The target was a bacterial Knr4/Smi1-like domain-containing protein. Its site combined hydrophobic side chains with many acidic ones, spread over helices, strands and loops.

Target sequence: MREIFEKYRLPKAYIDFLHKNKNGISQALFNAKDCKNYDGGAFYDLWNEDMLLEETFSDGPNYQIPLNIIDEIVIDSHEPSFFDEQMVKNMFAIGLSDSGFLCFNPHDNSLCVLHSDGFLTTIAPSFEFFINNIKRQ

Starting binder, an 80-residue minibinder: LKRLVARARVMFEEMDDELWNLFSEEEKEVILEARFLIESGDDDDDVHLSPKFEMEFKIVLIAWEGRRRRLERRRRRRRQ

All structures and effects on binding described here were predicted from modelled interfaces, and none was measured.

The binder met the site mainly through its fourth helix, which ran past the target's Trp47, Met51, Phe57 and Leu96 toward Glu72 and Asp76. Its first helix reached the target's Asp98, and its third lay against Phe57. Each trial was made on the current lead, the best design up to that point, and compared with it.

## Trial 1: E26D and I59T

E26D shortened a binder glutamate that rested on the target's Phe57, and I59T replaced an isoleucine packed against Phe57, Leu96 and Phe101. Predicted binding was weaker, and the starting design remained the lead. Asp26 only grazed Phe57, Thr59 kept Phe57 alone, and the binder's Arg70 lost its salt bridge to Asp76. Both shorter side chains probably left hydrophobic surface uncovered, though their shares of the loss could not be separated.

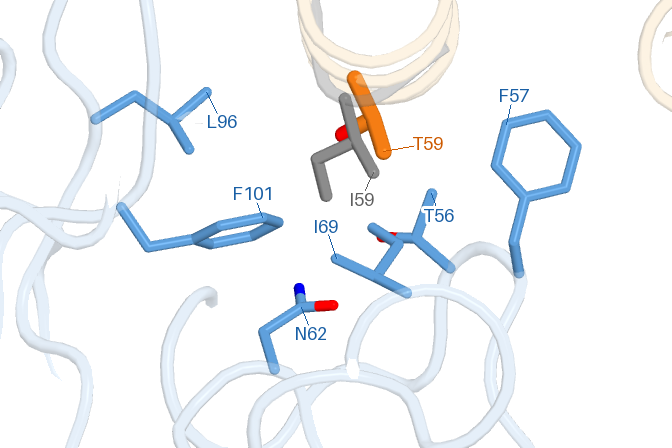
I59T near the target's Phe57, Leu96 and Phe101, with the old side chain gray, the new one orange and target residues blue. Only one of the repeated predictions is pictured each time, with dashes for its possible hydrogen bonds; a bond that most other predictions lack is treated as absent in the text.

## Trial 2: I59S and I62N

I59S changed the same isoleucine, while I62N replaced one that lay on the target's Ser99 and Gly100. Predicted affinity was far lower, and both edits were discarded. The variant could not be placed on the target with confidence, so its contacts were unknown. Making two hydrophobic residues polar at once plausibly removed much of the helix's nonpolar grip.

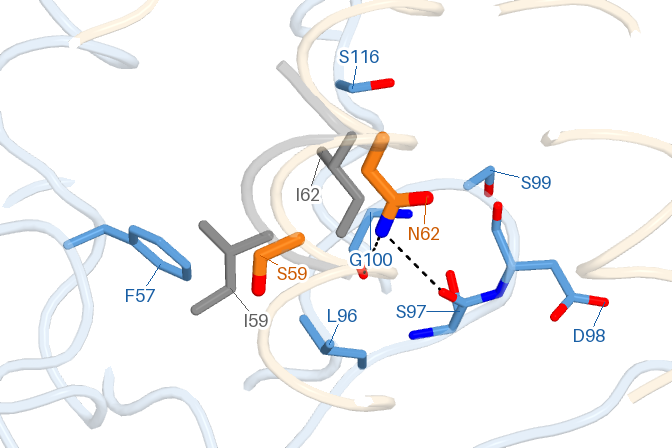
I62N and I59S near the target's Phe57, Leu96, Ser99 and Gly100.

## Trial 3: A63L

The binder's Ala63, which only just reached the target's Ile69, was enlarged by A63L. This was predicted to be advantageous, and the variant became the current lead. Leu63 packed against Ile69, suggesting that the longer nonpolar side chain filled space that a methyl group had left open. With no other edit present, the gain belonged to this one.

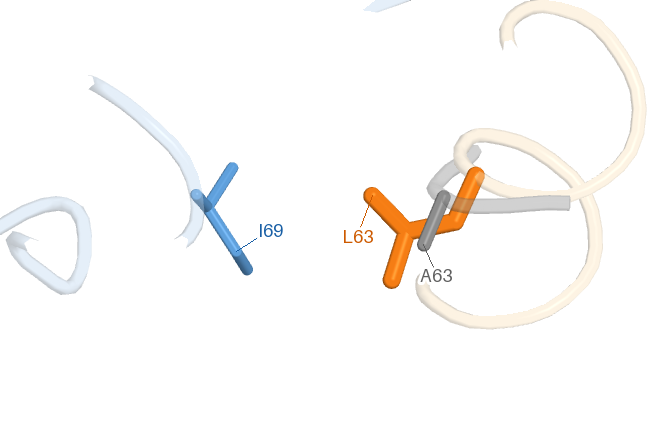
A63L beside the target's Ile69.

## Trial 4: I62K and G66E

In the current lead, Ile62 packed against the target's Leu96, Ser99 and Gly100, and the backbones of both Ile62 and Gly66 hydrogen-bonded to the target's Ser116. I62K and G66E put charges at these two positions. The variant scored far below the lead and was dropped. No reliable bound arrangement emerged. The helix lay close to the target here, so long, charged side chains may have found neither room nor water.

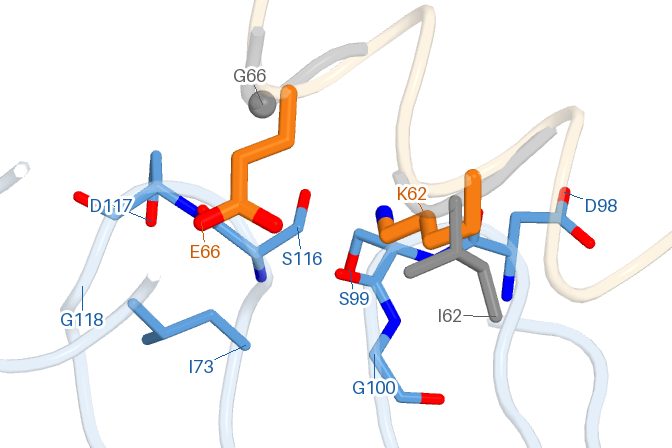
I62K and G66E, with the variant laid onto the earlier design's pose, near the target's Ser99, Gly100 and Ser116.

## Trial 5: L63D and Q80R

L63D placed an acid where leucine had packed on the target's Ile69, and Q80R changed the binder's terminal residue, which had no lasting contact. The pair was predicted to be severely damaging and was not kept. Asp63 still lay against Ile69 and Arg80 remained free, but the binder's Ile62 lost its packing on Leu96, as did Arg67 on Glu72. The likelier cause was a carboxylate pressed against a hydrophobic residue, near the already acidic Glu72.

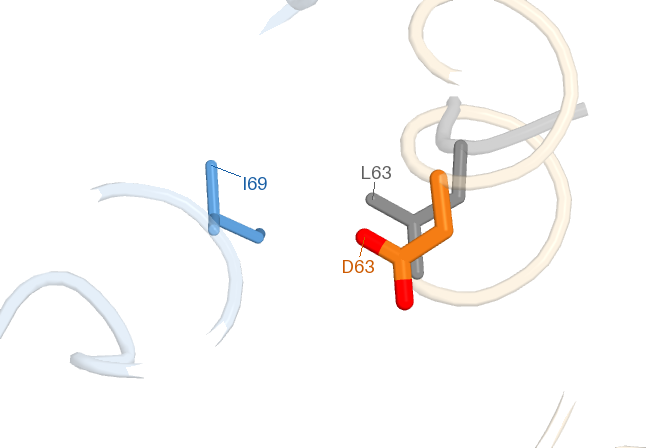
L63D beside the target's Ile69.

## Trial 6: K58E and I62E

K58E reversed the charge of a binder lysine that formed a salt bridge with the target's Asp45 and leaned on Leu96. I62E altered the isoleucine over Leu96, Ser99 and Gly100. Predicted binding was much weaker, so the lead stood. The modelling gave no trustworthy placement. Glu58 may have been repelled by Asp45, and Glu62 would have brought a charge into a close-packed spot near Asp98. Either could have been enough.

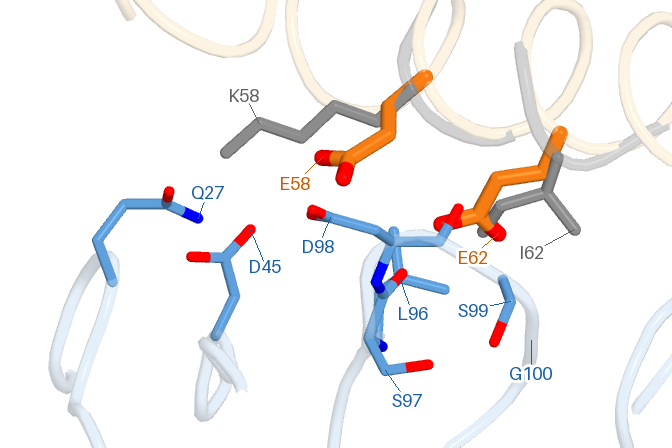
I62E and K58E, with the variant laid onto the earlier design's pose, near the target's Asp45, Leu96, Ser99 and Gly100.

## Trial 7: R67H

The binder's Arg67 lay along the target's Glu72 and formed a salt bridge with it. R67H lowered predicted affinity, and the arginine was retained. His67 made only marginal contact with Glu72. Histidine is shorter and mostly uncharged at neutral pH, so it probably lacked both the reach and the charge for this pairing.

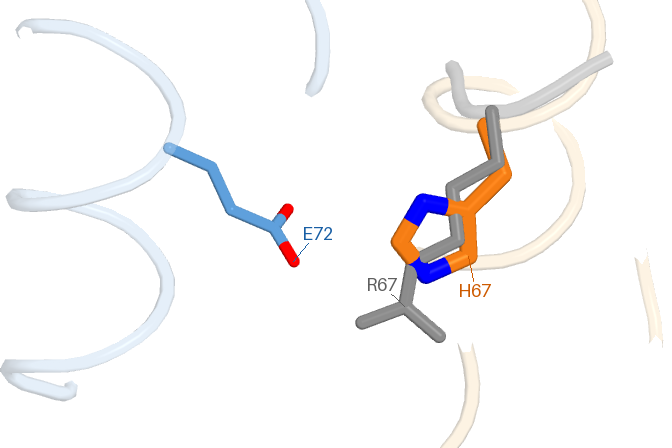
R67H beside the target's Glu72.

## Trial 8: M55L and I62V

M55L replaced a methionine packed on the target's Trp47 and Met51, and I62V took one carbon from the isoleucine over Leu96, Ser99 and Gly100. Predicted binding was stronger, and both edits entered the current lead. Leu55 kept the methionine's partners. Val62 no longer packed on Leu96, but kept Ser99, Gly100 and the backbone hydrogen bond to Ser116. Farther along, the binder's Arg73 gained a hydrogen bond to the backbone of Asp117. Compact hydrophobic residues may have let the helix settle better, but neither edit was tested alone.

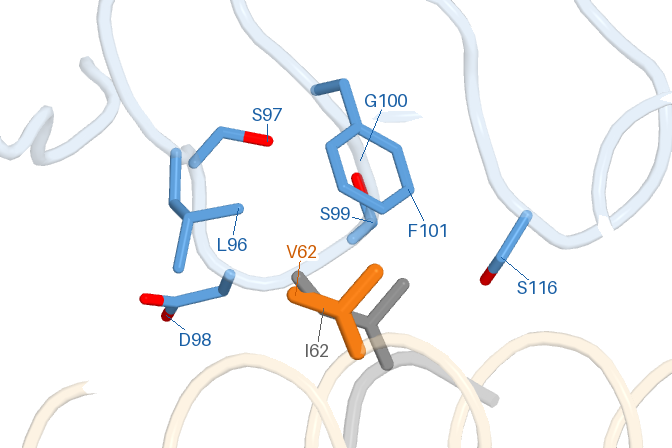
I62V near the target's Leu96, Ser99, Gly100 and Ser116.

## Trial 9: E26Y and V62H

Two rings were introduced: E26Y where the binder touched the target's Phe57, and V62H where it lay on Ser99 and Gly100. Predicted affinity fell steeply, and neither was carried forward. The variant had no dependable position on the target. Tyr26 might have contributed, but a polar ring at position 62 fitted an emerging pattern, since variants with asparagine, lysine or glutamate there had also lost a clear binding mode.

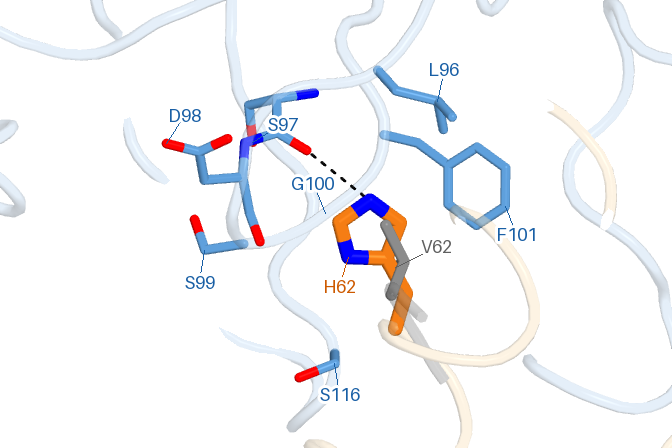
V62H near the target's Leu96, Ser99 and Gly100.

## Trial 10: L61Q

L61Q made a polar residue of the binder's Leu61, which had no persistent contact with the target. The edit was predicted to be tolerated, with about the same result as the lead, and was not adopted. Gln61 brushed the target's Asp98. Elsewhere, the binder's Glu65 packed on Ser99 and Arg74 formed a salt bridge with Asp76, without net benefit. Position 61 apparently lay outside the working face of the helix.

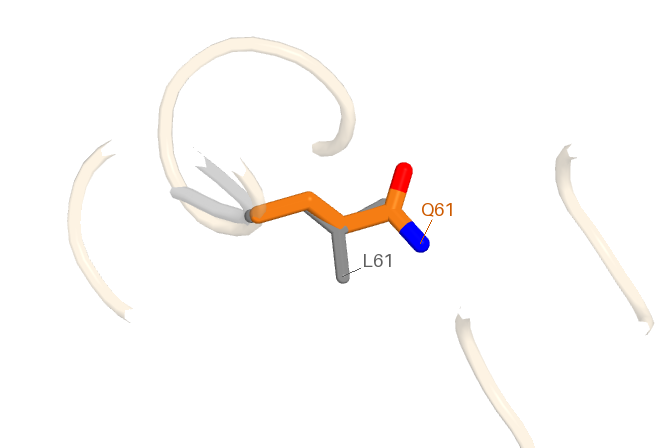
L61Q, with no target residue close enough to be drawn.

## Trial 11: L55V and R70P

L55V shortened the leucine on the target's Trp47 and Met51. R70P removed an arginine that formed salt bridges with Glu72 and Asp76 and a hydrogen bond to the backbone of Ser116. The variant scored below the current lead and was set aside. Val55 kept both partners, whereas Pro70 held none, and the binder's Arg73 lost its bond to Asp117. Proline was the more probable cause, as it removed a well-connected positive charge and tends to distort helices.

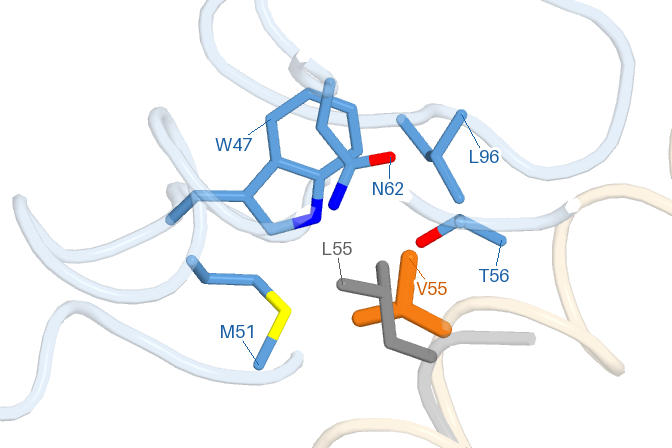
L55V near the target's Trp47 and Met51.

## Trial 12: R7Y and I59M

The binder's Arg7 held the target's Asp98 through packing, a salt bridge and a hydrogen bond to its backbone, while Ile59 packed on Thr56, Phe57 and Leu96. R7Y and I59M together made predicted binding far weaker, and both were rejected. Tyr7 still lay on Asp98 but made neither polar bond, and Met59 lost Leu96. The loss of charge pairing and a poorer hydrophobic fit may both have mattered.

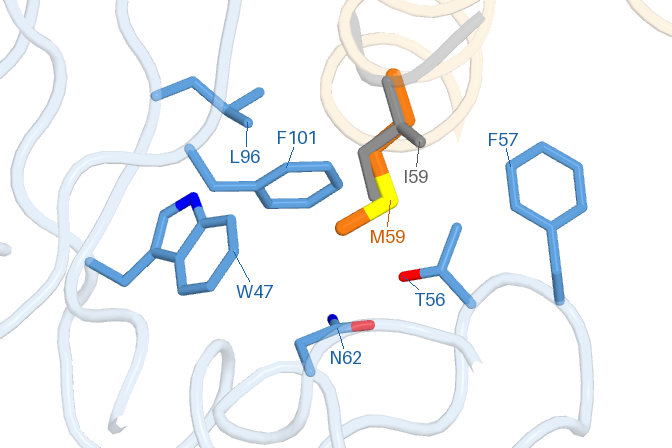
I59M near the target's Thr56, Phe57 and Leu96.

## Trial 13: R7K and L63A

R7K kept a positive charge at the position facing the target's Asp98, and L63A returned the leucine on Ile69 to alanine. Predicted affinity was lower, leaving the lead unchanged. Lys7 kept the hydrogen bond to the Asp98 backbone but lost the salt bridge and packing, and Ala63 made no steady contact. Undoing the gain of trial 3 could explain the decline, so the cost of lysine itself remained uncertain.

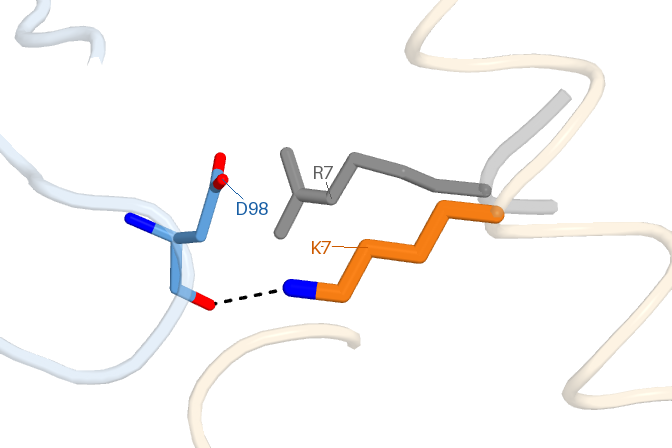
R7K beside the target's Asp98.

## Trial 14: E56R and E65D

E56R reversed the charge of a binder glutamate packed on the target's Thr56 and Phe57, and E65D shortened one that skimmed Asp98 and Ser116. Predicted binding was essentially unchanged, and the edits were not kept. Arg56 retained both partners and added a hydrogen bond to the Thr56 backbone. Asp65 stayed peripheral, and the binder's Arg69 lost a salt bridge with Asp117. Gain and loss may have cancelled, and position 56 did not seem to need a particular charge.

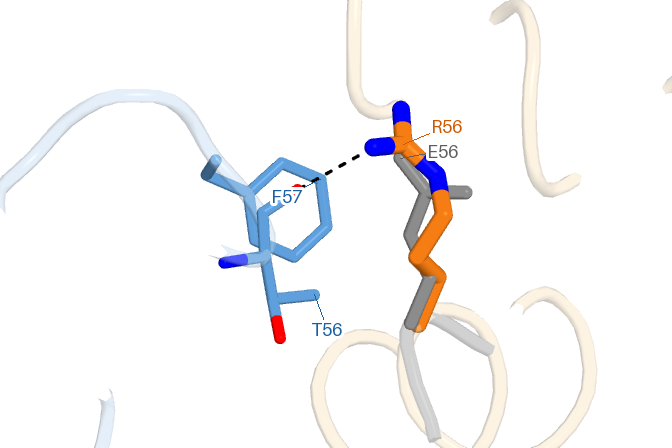
E56R beside the target's Thr56 and Phe57.

## Trial 15: E65P

E65P put proline into the fourth helix, at the glutamate lightly touching the target's Asp98 and Ser116. The variant scored about level with the current lead, which was retained. Pro65 had no stable contact. The binder's Glu27 gained packing on Phe57, while Arg73 lost its hydrogen bond to Asp117. The glutamate probably contributed little, although the contacts did not explain why a mid-helix proline was tolerated.

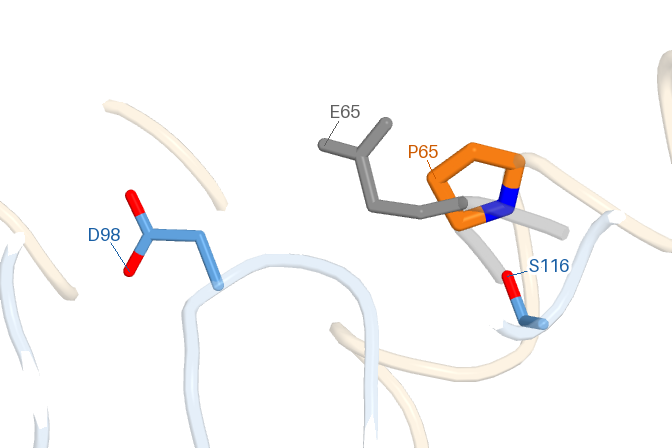
E65P near the target's Asp98 and Ser116.

## Trial 16: L1M and E56D

L1M changed the binder's first residue, which made no regular contact, and E56D shortened the glutamate on the target's Thr56 and Phe57. Predicted affinity was higher, and this variant became the lead. Met1 remained free, while Asp56 gave up Phe57 and hydrogen-bonded to Thr56. New packing appeared between the binder's Glu27 and Phe57, Leu55 and Glu54, and Val62 and Leu96. A closer fit around the shorter acid was a plausible explanation, though E56D was not tested alone.

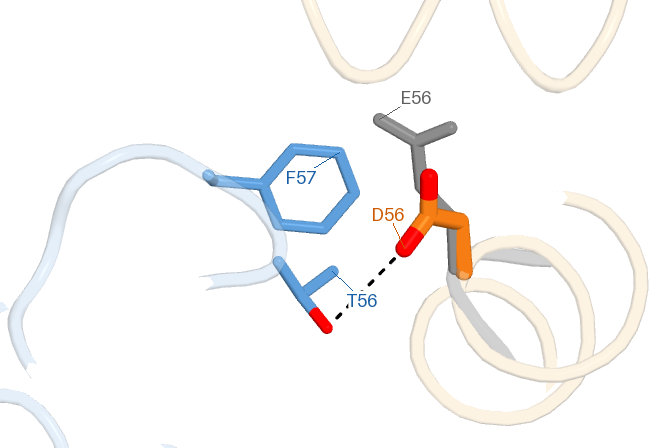
E56D beside the target's Thr56 and Phe57.

## The resulting design

The best design overall came from trial 16 and carried L1M, M55L, E56D, I62V and A63L. Its modelled interface was confident, and its predicted binding was far stronger than that of the starting design.

Final sequence: MKRLVARARVMFEEMDDELWNLFSEEEKEVILEARFLIESGDDDDDVHLSPKFELDFKIVLVLWEGRRRRLERRRRRRRQ

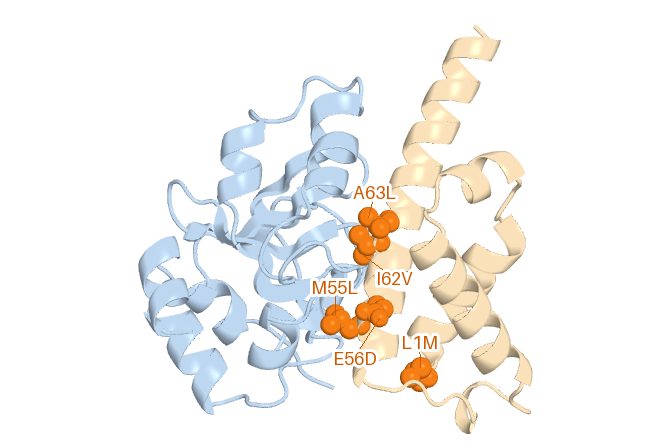
The whole final complex, with the target pale blue, the binder pale orange and the side chains that differ from the start as orange spheres.

## What the target wanted

The predictions favored a hydrophobic stripe along the binder's fourth helix: leucine at 55 against the target's Trp47 and Met51, isoleucine at 59 against Phe57 and Leu96, valine or isoleucine at 62 over Ser99 and Gly100, and leucine at 63 against Ile69. Gly66 lay close to the target's Ser116, and the binder's Asp56 supplied a hydrogen bond to Thr56.

Around this stripe, the favored designs answered the target's acids with positive charges. The binder's Arg3 and Arg7 paired with Asp98, Lys52 with Glu54, Lys58 with Asp45, Arg67 and Arg70 with Glu72, and Arg69 and Arg73 with Asp117. Positions 61 and 65 were permissive.

The predictions argued against polar or charged residues at 59, 62 and 63, and against removing the positive charge at 7, 58, 67 or 70. Most of that evidence came from paired edits, with the clearest single-edit support going to leucine at 63 and arginine at 67.